# Reading a minibinder's interface with elongation factor P

The binder covers a surface built mostly from beta strands, where leucine, methionine and tyrosine side chains lie among glutamines and acidic residues. That surface belongs to elongation factor P, a translation factor, here from Bacteria candidate phyla.

Target sequence: MPTITTSDFKKGVALLWKNEPFVITDFQKVNPGKGTAFTRTKIKNCQTGKVLEITFKSGEQVETADLQKKRAQYLYEEPDNYNFMEQDSYEQVSIPKDVIGEQGKFLKEDLEVYVLYYNSNPISIDLPPKATYKVTEAPDAVRGDTSTTATKYITLENGLQIQAPLFIKEGDAVRVNTETGEYVERTTDG

Starting minibinder, 86 residues: MPPRSVVKNLSRRDRRMFRRLYRELRRIDRRGGNDVDAAVRELRKVAKATRNSDVRFLAYFLIFWLRPRGIPIDALAEVILRNLNN

Co-folded model of the target and the binder:
């Protein structure tokens, strides 16, 4: 892959660092009154999510990583893979479950995600930060038996169970934070 | 036409499912009203029952292609028929 210098740094630029793909999440150019200018850079590993802070000398050449992000729709699950359709090409993308990890519990039919490719291989997905789900099970709260609790467990259309307010009923639509798994709100579109 | 509309080497079981699907799509079409929900239900039955990942992908592709574009049900039936005639 071609190289860039610190003058080309922007948030979202993909770098190859120690043979792993990273993305710049923050950087600060520092021009001391003495010595060589440098750039204090935060980079995030695209596969592990670990954040590193690396200081580059001004003008230092850094290799870029071949990252592409493409929109896709989730279709269905198989024993070892989740299957998606790329939105623009209509091509099938099968992504191993170990790549998707814990994000898999938020997938539902027709959910739009971004697939991150490194060297043409899918290495992660980006879920929308919040997604809407229909509630398929919501037990009625019996007055007095949970009087100190403001929540109950409900089941969503994809099988995920979350805690939600007592007023949520079967058939409602709820927004869920896909980073935390927490209930956000009931939607009026439900 | 959608780019992945023909599945190679349909099994005998998948051919039976496609014959059933074609007949049901024709019935839904003849009833009128472009009953997309009924067509989607029939496509889902195939997607869930098949052991062939290409058939499963085609069924889901047709579901997601049909809904936003208002594709006529008889056009869907023709896609299924094309697969039967291979």
């Amino acid at each position: 892959m071609p190289t860039i210098t610190t003058s080309d740094f922007k948030k979202g630029v993909a770098l190859l660092w120690k043979n792993e793909p990273f993305v710049i999440t923050d950087f600060q150019k520092v021009n001391p009154g003495k010595g060589t200018a440098f750039t204090r850079t935060k980079i995030k590993n695209c596969q592990t999510g670990k954040v590193l802070e690396i200081t580059f000398k001004s003008g230092e050449q850094v290799e870029t990583a071949d990252l592409q992000k493409k929109r896709a729709q989730y279709l269905y699950e198989e024993p070892d893979n989740y299957n998606f359709m790329e939105q623009d090409s209509y091509e099938q993308v099968s992504i191993p479950k170990d790549v998707i990890g814990e994000q898999g519990k938020f997938l539902k039919e027709d959910l739009e995600v971004y697939v991150l490719y490194y060297n043409s291989n899918p290495i992660s997905i980006d879920l929308p930060p919040k997604a809407t789900y229909k509630v398929t099970e919501a037990p009625d709260a019996v007055r007095g038996d949970t009087s100190t609790t403001a929540t109950k467990y409900i089941t969503l259309e994809n099988g995920l169970q979350i805690q939600a307010p007592l007023f949520i009923k079967e058939g409602d639509a709820v927004r869920v934070n896909t980073e935390t798994g927490e209930y956000v709100e009931r939607t009026t579109d439900g | 036409m959608p780019p992945r509309s023909v599945v190679k080497n349909l099994s005998r079981r998948d051919r039976r499912m496609f014959r059933r699907l074609y007949r049901e799509l024709r019935r839904i079409d003849r009833r009128g009203g472009n009953d997309v929900d009924a067509a989607v239900r029939e496509l889902r039955k195939v997607a869930k029952a098949t052991r062939n990942s290409d058939v499963r992908f085609l069924a889901y592709f047709l579901i997601f292609w049909l809904r936003p574009r208002g594709i006529p049900i008889d056009a869907l039936a023709e896609v299924i028929l094309r697969n039967l005639n291979n």

All structures and all gains or losses in binding are computed predictions, unchecked by experiment. Each design is made from the best design so far and compared with it, and swaps carry forward only where stated.

## Design 1

Binder R69, in helix 3, hydrogen-bonds to target Y90. What does R69→E do?

The swap is predicted to be harmless, with no gain. E69 makes no lasting contact, binder F64 loses target L75 and D110, and binder R4 gains a hydrogen bond to target Q92. The original bond appears dispensable.

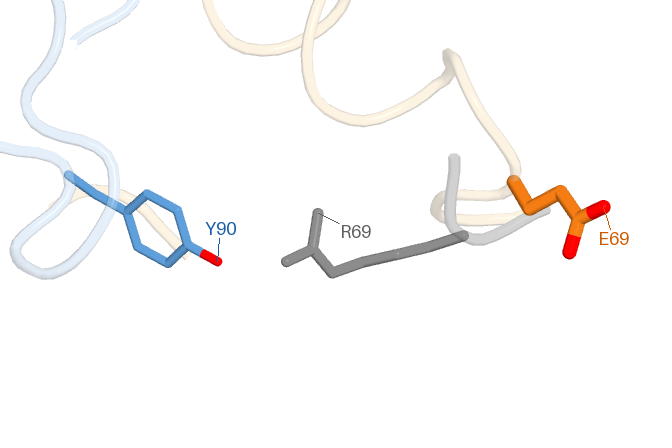
R69→E beside target Y90, with the old side chain gray, the new one orange and target residues blue. The close-ups each come from a single predicted structure, whose polar contacts are dashed; only those that persist from model to model count as bonds in the text.

## Design 2

Binder S53, in helix 3, grazes target Y76 and E78. How does S53→V fare?

It underperforms in silico, and the binder cannot be placed reliably. A branched, nonpolar side chain may suit this partly acidic edge less well than serine.

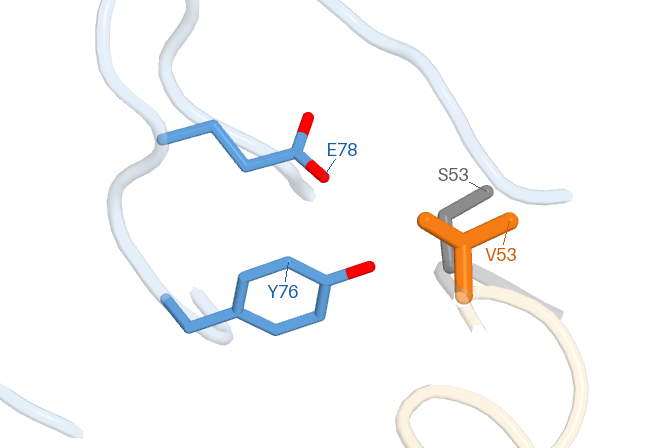
S53→V near target Y76 and E78.

## Design 3

In helix 3, binder F57 rests against target L75, M85 and Q92, and binder F64 against target L75, M85 and D110. What follows from F57→L + F64→R?

The design is predicted to bind more weakly, and its placement is uncertain. Removing aromatic rings from a nonpolar patch is a plausible cause, but either swap could be responsible.

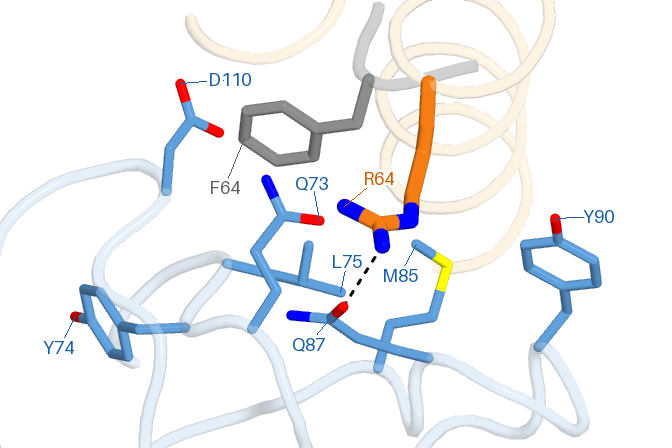
F64→R with nearby target residues, including L75, M85 and D110.

## Design 4

What happens with F57→V alone, replacing the binder ring that meets target L75, M85 and Q92?

The swap is predicted to be harmful, leaving no dependable model of the complex. Valine is nonpolar but probably too short to span the same surface.

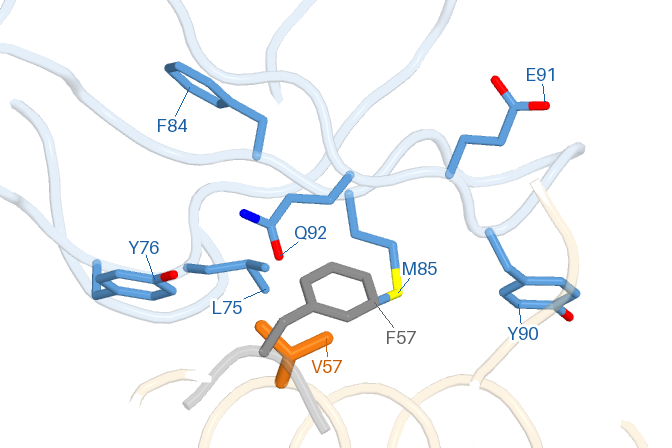
F57→V among target residues including L75, M85 and Q92.

## Design 5

Binder P68, in helix 3, has no regular partner on the target. Does P68→V matter?

The design outperforms in silico, and V68 carries forward. Valine finds no regular partner either, while binder Y60 loses its hydrogen bond to target E109 and binder F64 loses target L75 and D110. The contacts do not explain the gain, though removing proline may steady the helix.

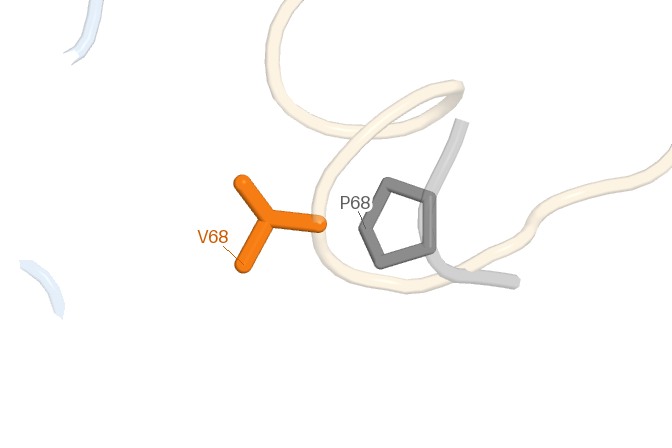
P68→V, with no target residue close enough to draw.

## Design 6

Binder W65, in helix 3, leans on target Y90. What is the effect of W65→F?

Predicted binding is tighter, and F65 is kept. It reaches target M85 as well as Y90, so the smaller ring may fit better. Binder F57 also picks up target Y76, and binder R4 regains a salt bridge with target E91.

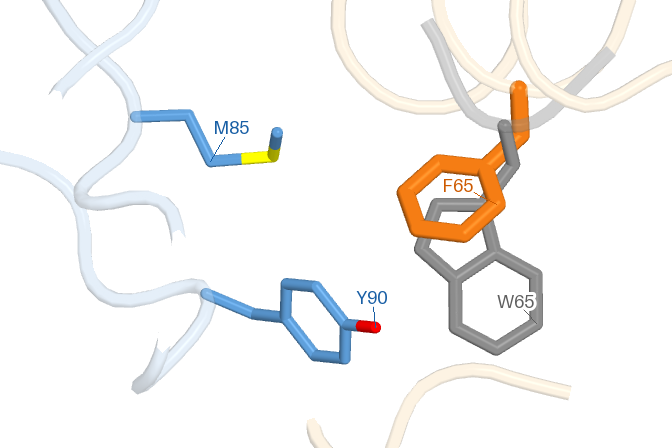
W65→F beside target M85 and Y90.

## Design 7

Binder F57 now lies against target L75, Y76 and Q92. How does F57→M compare?

It underperforms by a wide margin in silico, with no trustworthy bound arrangement. Flexible methionine probably cannot stand in for a flat, rigid ring.

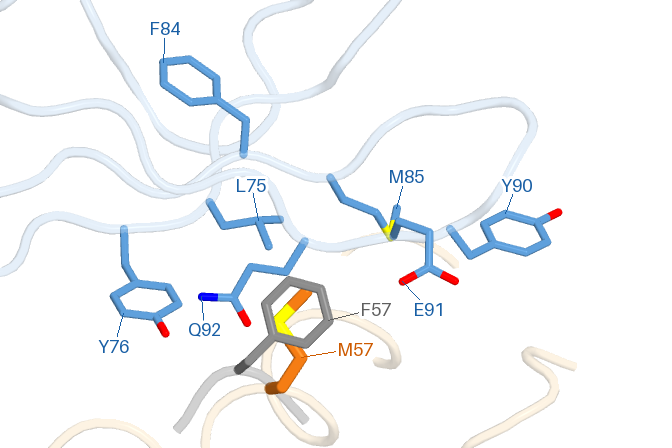
F57→M among target residues including L75, Y76 and Q92.

## Design 8

Binder D74, in helix 4, makes no persistent contact with the target. What comes of D74→E?

Predicted binding is essentially unchanged. E74 keeps the charge and also stays off the interface, which likely explains the result.

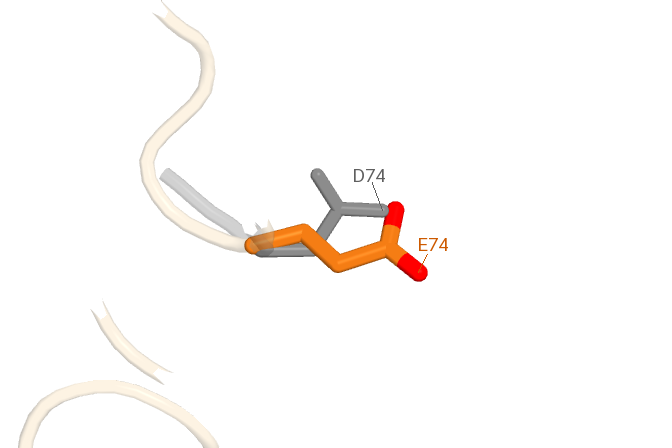
D74→E, with no target residue within drawing range.

## Design 9

Binder Y60, in helix 3, sits against target L75 and Y76. What does Y60→H bring?

The swap is predicted to be helpful, and H60 joins the best design so far. Histidine touches the same residues, so the contacts offer no explanation. Perhaps its smaller ring sits there more comfortably.

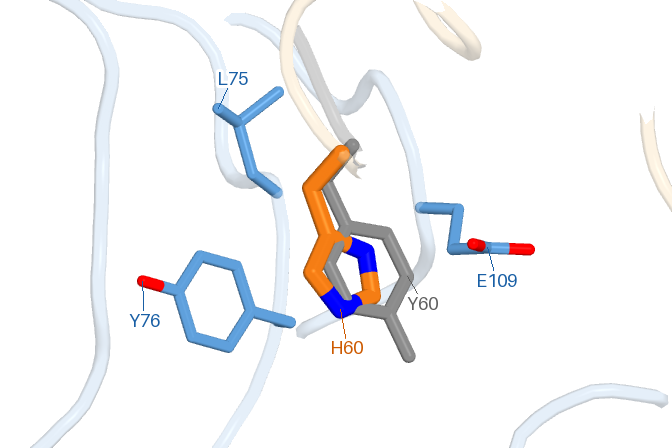
Y60→H near target L75, Y76 and E109.

## Design 10

How does the binder respond to F57→S, at its contact with target L75, Y76 and Q92?

It is predicted to bind far more weakly, and its position becomes unclear. Small, polar serine presumably leaves bare the surface that the ring covers.

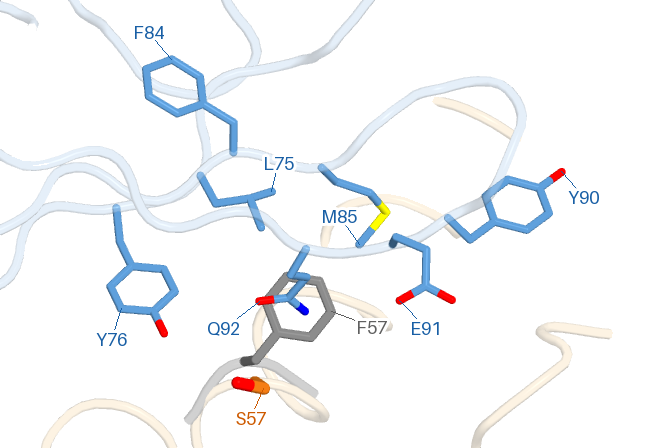
F57→S with target L75, Y76, Q92 and their neighbors.

## Design 11

Binder R4, in a loop, touches target E91 and forms a salt bridge with it. What does R4→G change?

The design performs about equally in silico. Glycine gives up the contact, suggesting that this salt bridge contributes little, as is common for charge pairs exposed to water.

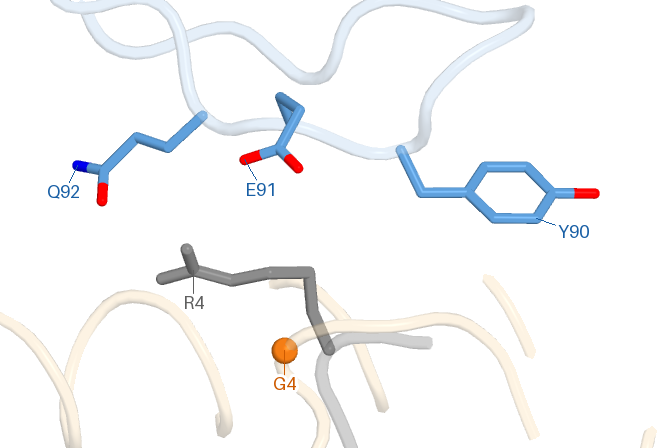
R4→G near target Y90, E91 and Q92.

## Design 12

What about F57→T, where the binder's ring meets target L75, Y76 and Q92?

The swap is predicted to be very harmful, and no reliable complex emerges. Short, branched and polar, threonine likely covers too little surface and may suit the helix poorly.

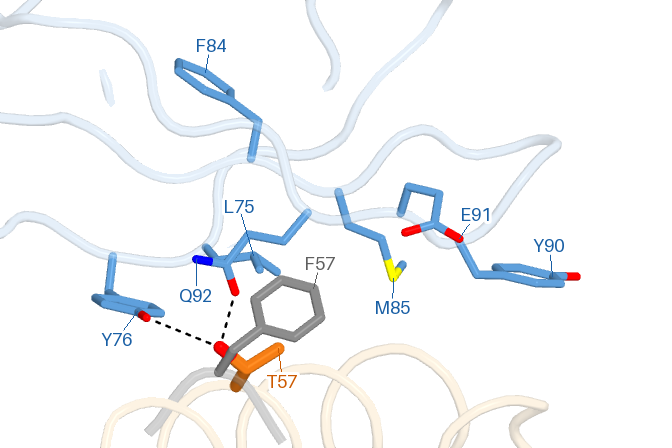
F57→T among target residues including L75, Y76 and Q92.

## Design 13

In the best design so far, binder V68 has come to touch target D110. How does V68→F fare?

It is predicted to be harmless but no better, so valine stays. F68 contacts target E109 and D110, while binder R67 loses its salt bridge to D110. These changes may cancel out.

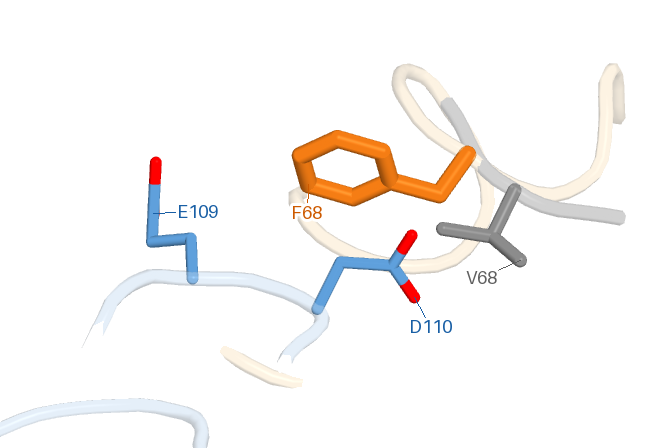
V68→F beside target E109 and D110.

## Design 14

Neither binder D37, in helix 2, nor binder N52, in a loop, consistently meets the target. What results from D37→E + N52→S?

The design holds level in silico. Both new residues remain off the interface. Binder R67 loses its salt bridge with target D110, which hints that this pairing is not essential.

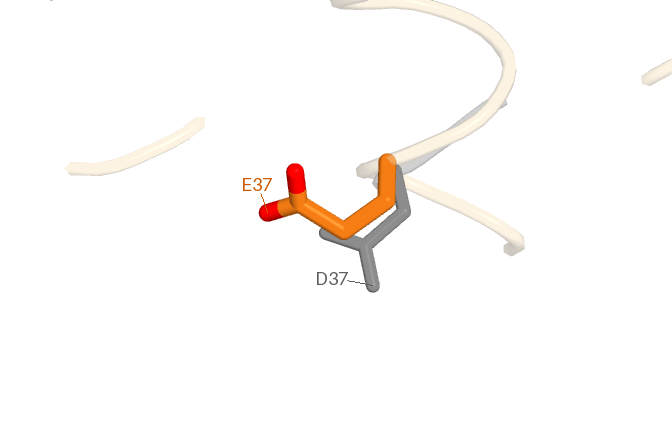
D37→E, with no target residue near enough to show.

## Design 15

Binder H60 rests on target L75 and Y76. What is the effect of H60→I?

Predicted binding is much weaker, and the new contacts cannot be read with confidence. Since tyrosine and histidine are both accommodated, this spot may prefer a flat ring to a branched aliphatic chain.

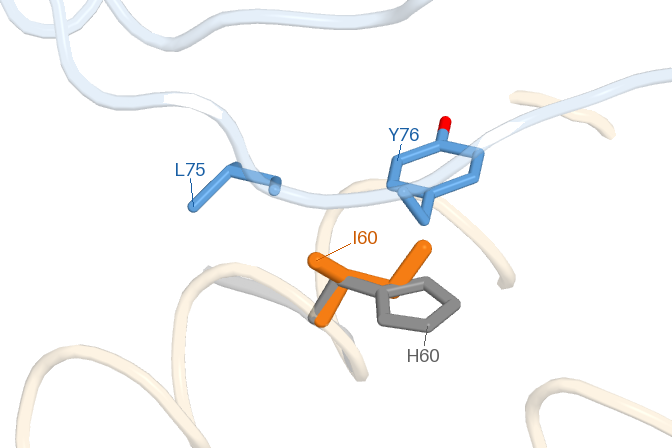
H60→I laid onto the earlier design's pose, beside target L75 and Y76.

## Design 16

Binder F57 contacts target L75, Y76 and Q92, while binder F61, a helical turn away, contacts target M85 and Y90. How does F57→I + F61→W perform?

It underperforms severely in silico, with no settled placement. Losing F57 could be enough, judging by the single swaps there, although bulky tryptophan may add crowding.

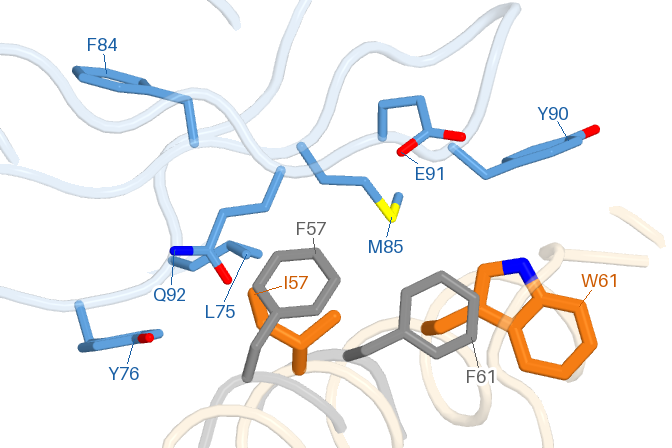
F57→I + F61→W among target residues including L75, Y76, M85, Y90 and Q92.

## Design 17

Binder F61 lies against target M85 and Y90, whereas binder I71, in a loop, has no stable contact. What does F61→A + I71→E do?

The design is predicted to bind more tightly, and both swaps carry forward. A61 only brushes target L75 and M85, and E71 stays off the interface. Alanine might make room for neighboring rings, or glutamate might suit the loop, but neither swap is tested alone.

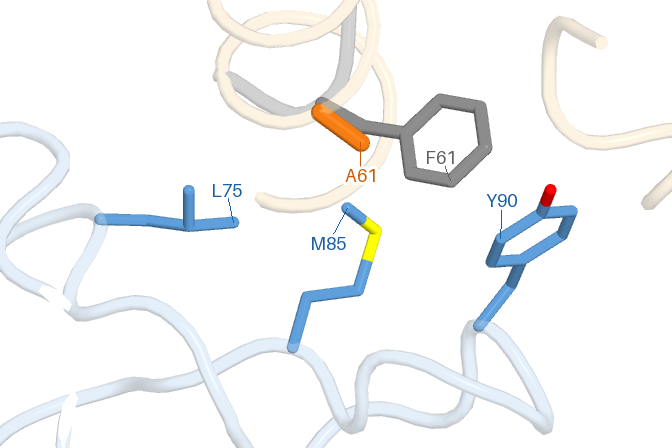
F61→A near target L75, M85 and Y90.

## Design 18

Binder P2, in a loop, has no lasting contact, while binder F64 now covers target Q73, L75, M85 and D110. What follows from P2→R + F64→R?

The pair is predicted to be strongly harmful. R2 skims target Y90, and binder R69 gains a hydrogen bond to that tyrosine. R64 touches target Q73 and L75, hydrogen-bonds to Q73 and forms a salt bridge with D110, but loses M85. The new polar links probably cannot repay the lost aromatic packing, though R2 may share the blame.

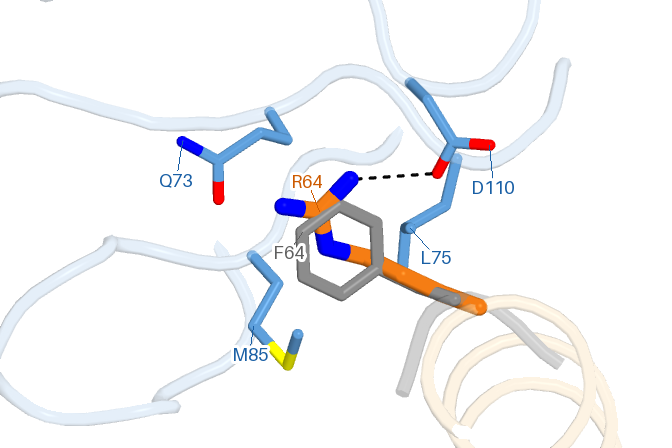
F64→R beside target Q73, L75, M85 and D110.

## What the target wants from a binder

The overall best is design 17, which carries Y60→H + F61→A + W65→F + P68→V + I71→E and far outperforms the starting design in silico.

Final sequence: MPPRSVVKNLSRRDRRMFRRLYRELRRIDRRGGNDVDAAVRELRKVAKATRNSDVRFLAHALIFFLRVRGEPIDALAEVILRNLNN

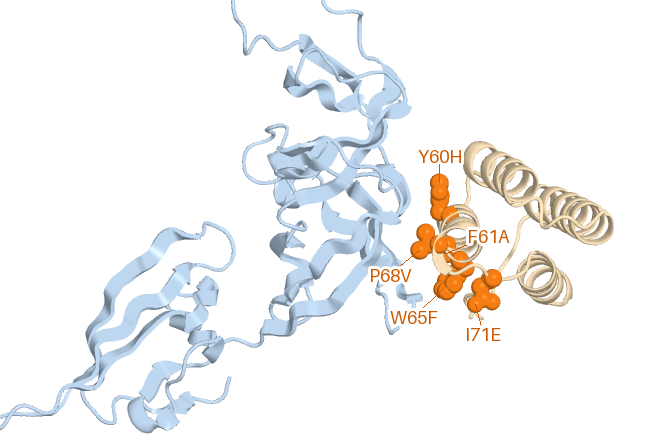
The final complex, with the target pale blue, the binder pale orange and side chains that differ from the start as orange spheres.

The predictions favor a helix that lays rings across target L75, Y76, M85 and Y90. Phenylalanine at binder position 57 is the clearest preference, since every design replacing it underperforms. They also favor histidine over tyrosine at binder position 60, phenylalanine over tryptophan at 65, and valine or phenylalanine rather than proline at 68. Phenylalanine at 64 looks important and alanine at 61 sufficient, though both conclusions rest on paired swaps.

Around this core, the final model pairs binder R44 with target E109, binder R56 with target E78, and binder R67 with target E109 and D110. These arginines complement the acidic rim, but none is tested directly, and the R67 bridge to D110 can be lost at little predicted cost.

The predictions argue against non-aromatic side chains at binder position 57, isoleucine at 60, valine at 53 and, less certainly, arginine at 64. On this surface, they favor keeping well-fitted rings over trading them for extra polar contacts.